# Side-chain swaps in a minibinder against a nucleotidyltransferase

The target is a nucleotidyltransferase from the Terrabacteria group.

Target sequence: MSEKKRENFSKALRNLEQSQHYQPPYDAVTEAGLVALFQVCMEQSWKAMKATLEEQGFSEAQTGSPRKVIKCAYSAGMIDDEKGWLDALEARNLVTHSYDESVALKLIGLTRTRFIPLFQQLEARLQSDWAL

Starting binder sequence: MTGRERDLQRRGQVIERRVTRRLLAKLERIFRRNAGKLSREEKKKIKFALMKQALEELTAAAGGMTDATPAEQENVARQAHIQARREMAKVLN

Modelled complex:
Amino acid sequence: MSEKKRENFSKALRNLEQSQHYQPPYDAVTEAGLVALFQVCMEQSWKAMKATLEEQGFSEAQTGSPRKVIKCAYSAGMIDDEKGWLDALEARNLVTHSYDESVALKLIGLTRTRFIPLFQQLEARLQSDWAL
Amino acid sequence: MTGRERDLQRRGQVIERRVTRRLLAKLERIFRRNAGKLSREEKKKIKFALMKQALEELTAAAGGMTDATPAEQENVARQAHIQARREMAKVLN
């Protein structure tokens, strides 16, 4: 059911939002933790999209990769910033394949300025236009 | 927002209102004809089907705007669908 997936996403987003009080310079544990919180939130966000789209009859999402789910969500009006979401997906993929401190620091900055607003908009839409 | 963008938005609003009114009337007739005979889950599936149909019809109607580019048509359809979901949610919830 999409309700549990939405709840998991919201919990991950709260944790990511709470982590934003940490400021640079970061020690190694804090840096790794901030990256991990983004990774969890990103994972839960597209899974919440997928579950919601499937439940509401968008069968295109059923077999979809994260990229296909994001494109379906955009086409259906669940999200507005398709490029921003695809950038977030690429950032998650990048940090999954290799560890590099400069990449991690860039991601942490982008999470604060770009990606959290995207997650917040999605949550608001799931709680309003898509809350059936 | 440009004058062209405002024109496309207004035309999208007209399309949205027409589609939404028709589908809500259809929903009302279905629920009235089946008063007391539909489970909670069946009502939910009917609502979902109408929401999906709204997107399909709005997409088709925006595709008929031959003076708009494919990208403009897509944006009109997306914005109309967002509005339709908001209007239908007010009535269906």

Every structure and binding outcome here comes from calculation rather than experiment.

## Round 1: histidine 81 to glutamine, asparagine 93 to serine

Problem: How do these swaps affect the starting binder?

Solution: Predicted affinity falls, so the start remains the running best. Binder His81 hydrogen-bonds to the target's Ala76 backbone and rests against its Trp130, while binder Asn93 only grazes target Leu132. The variant cannot be placed reliably.

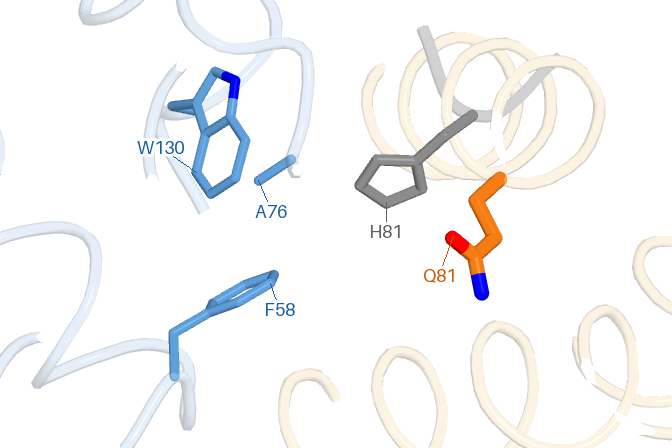
Histidine 81 to glutamine, with the old side chain gray, the new orange, and target Phe58, Ala76 and Trp130 blue. These views use one predicted model apiece and draw its polar contacts as dashes; the text goes by what most predictions agree on, which may be fewer bonds.

## Round 2: leucine 55 to phenylalanine

Problem: What does an aromatic ring do here in the binder's second helix?

Solution: Predicted affinity rises sharply, and the swap is kept. Like leucine, phenylalanine contacts target Phe58 and Ala76, but it also reaches Ser75. Broader packing apparently outweighs a lost salt bridge between binder Lys44 and target Glu55.

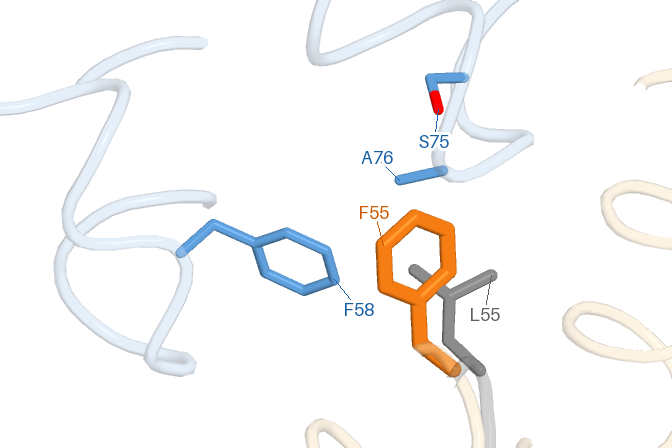
Leucine 55 to phenylalanine, beside target Phe58, Ser75 and Ala76.

## Round 3: glutamate 74 to glutamine, arginine 85 to methionine

Problem: What follows from neutralizing these third-helix binder residues?

Solution: The pair is strongly disfavored by the calculation, with no dependable placement. Binder Glu74 leans on target Tyr74. Binder Arg85 lies against target Trp130 and hydrogen-bonds to Gln56 and the Asp129 backbone. Methionine cannot donate those bonds, a likely cost.

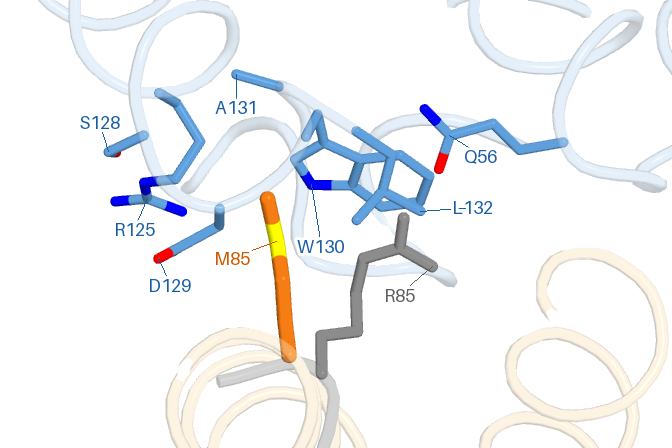
Arginine 85 to methionine, overlaid on the earlier pose near target Gln56, Asp129 and Trp130.

## Round 4: arginine 78 to isoleucine

Problem: How does a branched hydrocarbon fare in the binder's third helix?

Solution: The variant is expected to be a much weaker binder, and its position is uncertain. Binder Arg78 hydrogen-bonds to the target backbone at Tyr74 and Ile79, contacts Tyr74 and Ser75, and forms a salt bridge with Asp80. Isoleucine presumably lacks the necessary reach, donors and charge.

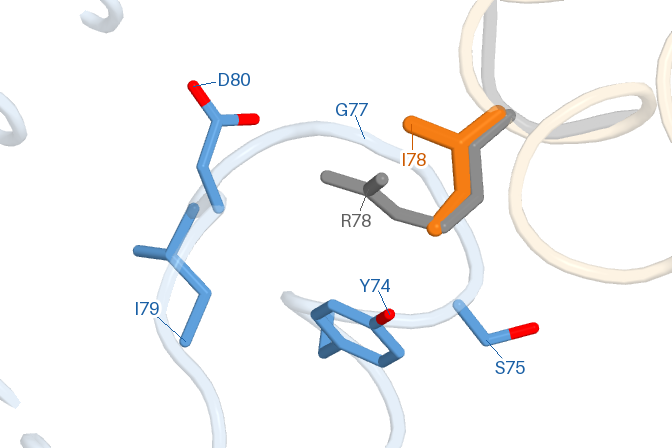
Arginine 78 to isoleucine, overlaid on the earlier pose near target Tyr74, Ile79 and Asp80.

## Round 5: arginine 78 to leucine, isoleucine 82 to histidine

Problem: What happens with these swaps one helical turn apart?

Solution: Predicted affinity falls steeply, and no reliable complex emerges. Losing binder Arg78's polar bonds could suffice, leaving unclear the effect of replacing binder Ile82, which sits against target Gly77.

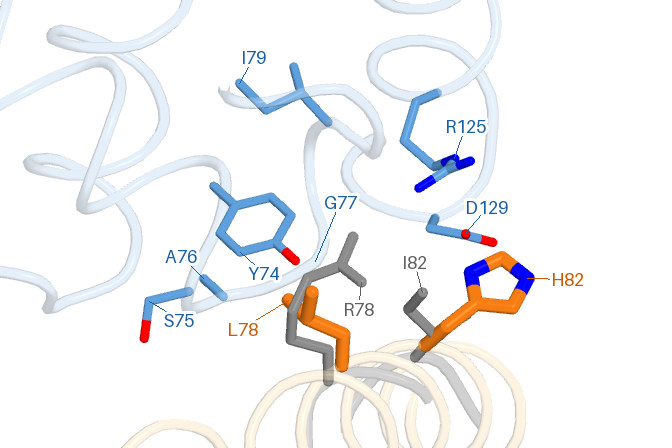
Arginine 78 to leucine and isoleucine 82 to histidine, overlaid on the earlier pose near target Tyr74 and Gly77.

## Round 6: lysine 52 to glutamine, phenylalanine 55 to proline

Problem: How do these second-helix swaps compare with the running best?

Solution: The predicted effect is strongly negative, without a trustworthy placement. Binder Lys52 contacts target Gly57 and Phe58 and pairs with Glu60. Glutamine removes its charge, while proline removes binder Phe55's aromatic ring and may distort the helix.

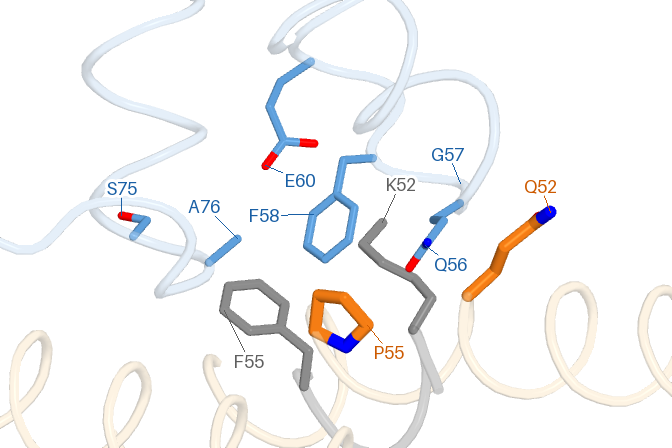
Lysine 52 to glutamine and phenylalanine 55 to proline, beside target Gly57, Phe58 and Glu60.

## Round 7: glutamate 74 to glutamine, histidine 81 to tyrosine

Problem: What do an amide and a larger ring do together?

Solution: The variant is predicted to bind more tightly and becomes the running best. Binder Gln74 hydrogen-bonds to target Ser75. Binder Tyr81 gives up histidine's backbone bond but contacts target Phe58 alongside Ala76 and Trp130. Either swap could supply the gain.

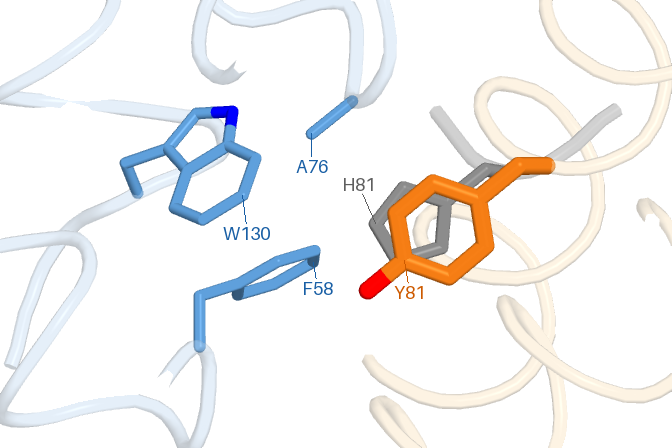
Histidine 81 to tyrosine, beside target Phe58, Ala76 and Trp130.

## Round 8: arginine 33 to glutamate

Problem: What does reversing a charge in the binder's first helix do?

Solution: Predicted affinity is about unchanged, and the swap is dropped. Neither side chain consistently touches the target, which probably explains why.

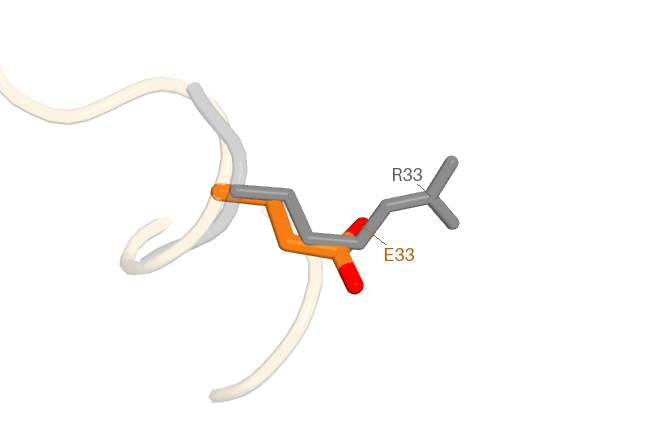
Arginine 33 to glutamate, with no target residue close enough to draw.

## Round 9: arginine 86 to leucine

Problem: How does leucine fare at this third-helix position?

Solution: The predicted effect is roughly neutral, and arginine stays. Binder Arg86's salt bridge with target Asp129 disappears, suggesting that it contributes little overall.

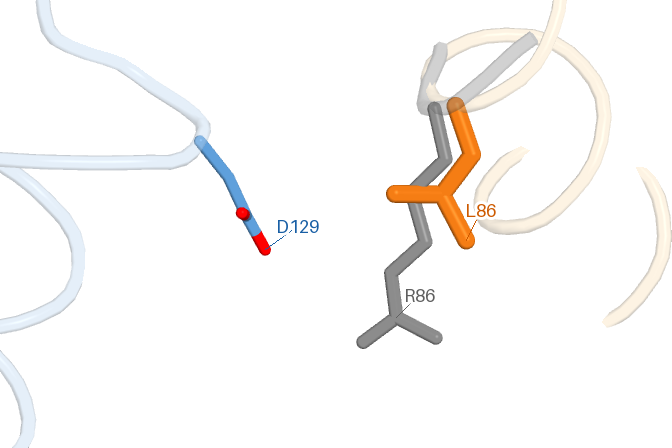
Arginine 86 to leucine, beside target Asp129.

## Round 10: phenylalanine 48 to leucine, arginine 85 to lysine

Problem: What happens when both swaps preserve broad chemical character?

Solution: The variant is predicted to bind far more weakly. Binder Leu48 keeps target Gln56 and adds Leu132. Binder Lys85 retains target Asp129 and Trp130 but loses the Gln56 hydrogen bond, and binder Arg86 loses its salt bridge. Spanning target Gln56 and Asp129 may require arginine's forked tip, though neither swap is isolated.

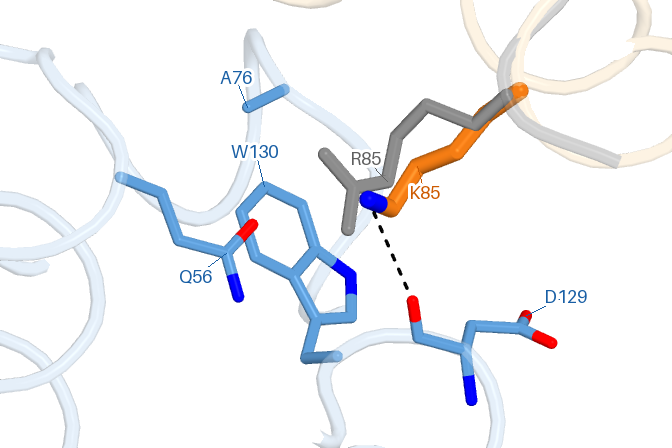
Arginine 85 to lysine, beside target Gln56, Asp129 and Trp130.

## Round 11: phenylalanine 48 to threonine, glutamine 74 to tyrosine

Problem: What follows from removing one ring and adding another?

Solution: Predicted affinity falls sharply. Binder Thr48 still touches target Gln56, while the new tyrosine trades a hydrogen bond to target Ser75 for packing against target Tyr74 and Ser75. Binder Lys52 and Phe55 lose target Glu60 and Ser75, respectively. These losses may add up.

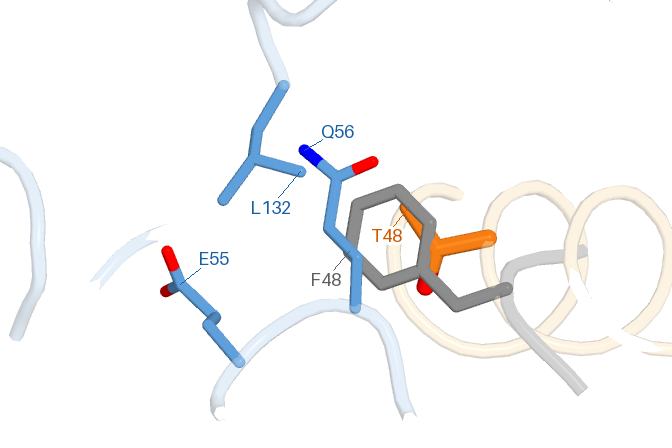
Phenylalanine 48 to threonine, beside target Glu55, Gln56 and Leu132.

## Round 12: arginine 22 to proline, lysine 47 to leucine

Problem: How do these swaps in the binder's first and second helices fare?

Solution: They are favored by the calculation and carried forward. Binder position 22 makes no lasting target contact either way. Binder Leu47 newly brushes target Leu132, against which binder Lys44, Phe48 and Met51 now settle. That clustering may help, but neither swap can be credited alone.

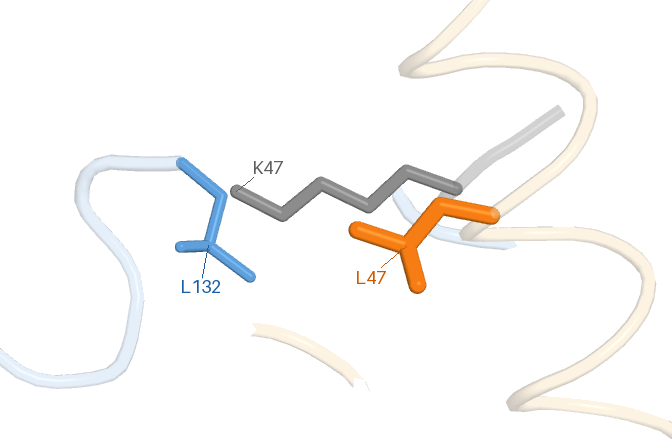
Lysine 47 to leucine, beside target Leu132.

## Round 13: phenylalanine 48 to serine

Problem: What does a small polar residue do at this second-helix position?

Solution: Predicted affinity holds about level, and phenylalanine stays. Serine keeps target Gln56 but loses Glu55 and Leu132, while binder Leu47 packs closer to target Leu132. The ring seems dispensable here, which tentatively implicates the partner swaps in rounds 10 and 11.

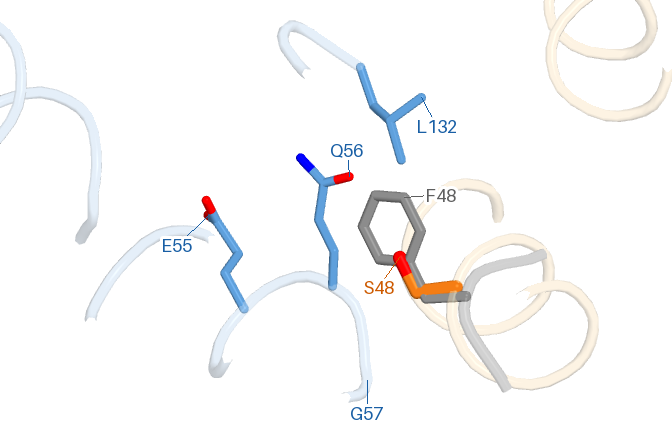
Phenylalanine 48 to serine, beside target Glu55, Gln56 and Leu132.

## Round 14: phenylalanine 48 to glutamine, arginine 78 to leucine

Problem: How does this pair compare with the running best?

Solution: It is heavily disfavored by the calculation, which finds no convincing arrangement. Since binder position 48 tolerates serine, the likelier cause is losing arginine's bonds to target Tyr74, Ile79 and Asp80.

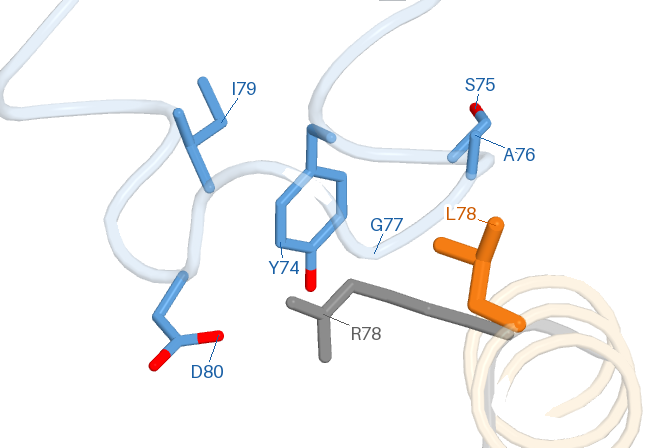
Arginine 78 to leucine, overlaid on the earlier pose near target Tyr74, Ile79 and Asp80.

## Round 15: leucine 47 to alanine, arginine 78 to asparagine

Problem: What happens when both side chains shorten?

Solution: The variant is expected to be a far weaker binder. Binder Ala47 loses the glancing contact with target Leu132. Binder Asn78 keeps the backbone bond to target Tyr74 and touches Gly77, but misses Ile79 and Asp80. Polarity without length and charge appears insufficient.

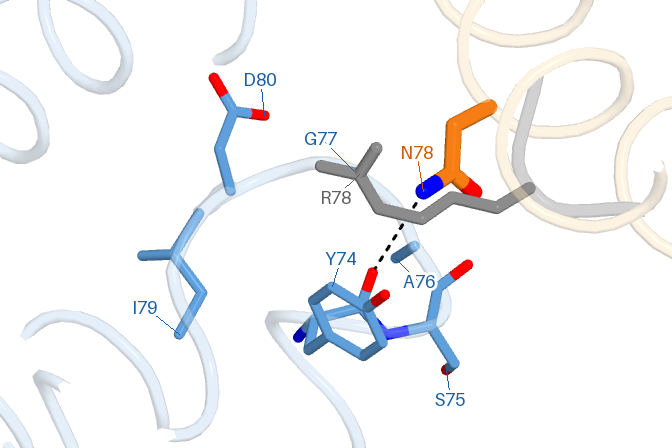
Arginine 78 to asparagine, beside target Tyr74, Gly77, Ile79 and Asp80.

## Round 16: tyrosine 81 to phenylalanine

Problem: What does removing this binder hydroxyl do?

Solution: Predicted affinity barely moves, and tyrosine stays. Both rings rest against target Phe58 and Ala76, suggesting that the ring matters more than its hydroxyl.

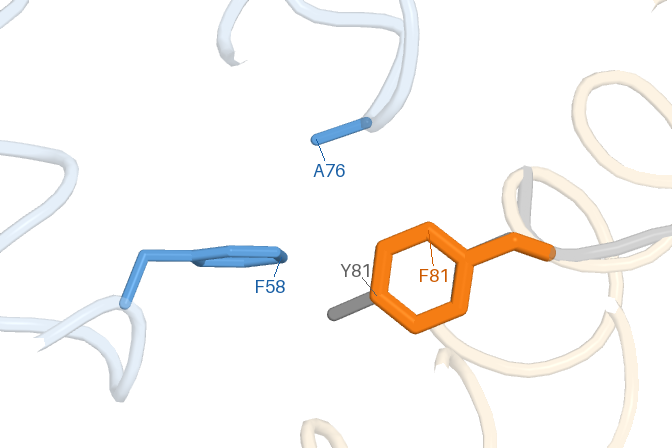
Tyrosine 81 to phenylalanine, beside target Phe58 and Ala76.

## Round 17: lysine 52 to leucine, arginine 78 to tyrosine

Problem: How do bulky neutral residues fare at these binder positions?

Solution: The predicted effect is strongly negative, and the complex cannot be modelled reliably. Neither replacement can form the original salt bridges to target Glu60 and Asp80, a plausible cause.

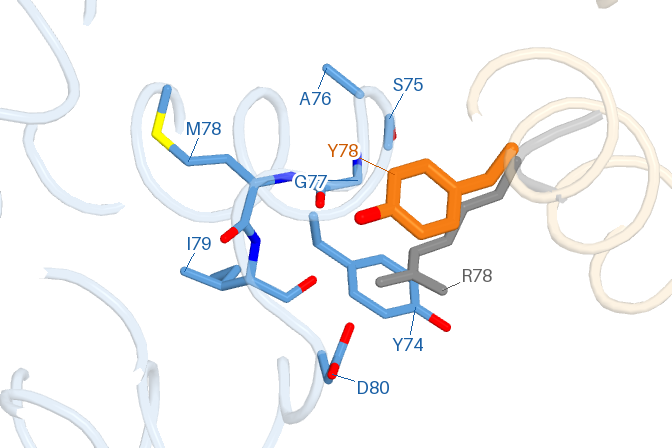
Arginine 78 to tyrosine, overlaid on the earlier pose near target Tyr74, Ile79 and Asp80.

## What the target wants from a binder

The overall best is the round 12 design, predicted to bind far more tightly than the start. It carries the new residues Pro22, Leu47, Phe55, Gln74 and Tyr81.

Final binder sequence: MTGRERDLQRRGQVIERRVTRPLLAKLERIFRRNAGKLSREEKKKILFALMKQAFEELTAAAGGMTDATPAEQQNVARQAYIQARREMAKVLN

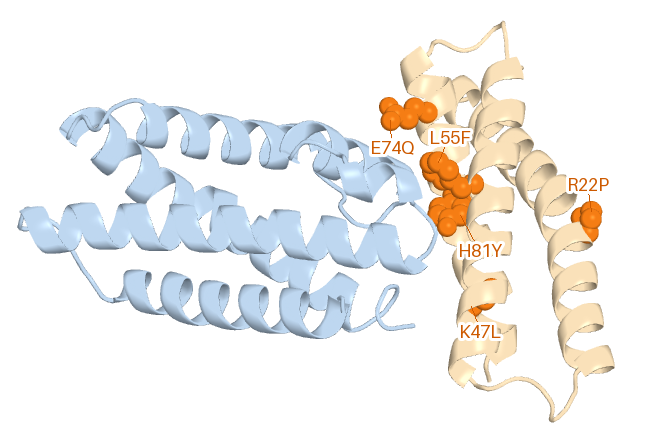
The final complex, with the target pale blue, the binder pale orange and side chains that differ from the start as orange spheres.

The predictions favor arginine at binder position 78, reaching the target's Tyr74 and Ile79 backbone and its Asp80. They also appear to favor arginine at 85, spanning target Gln56 and Asp129, and lysine at 52, facing target Glu60, though that evidence comes from paired swaps.

Around these polar anchors, they favor aromatic rings at binder positions 55 and 81 against target Phe58. Glutamine at 74, bonding to target Ser75, and nonpolar packing around target Leu132 may also help. Binder positions 33, 48 and 86 tolerate the single swaps tried. The predictions argue against replacing binder Arg78 and, less directly, against replacing Arg85, neutralizing Lys52 or putting proline at 55.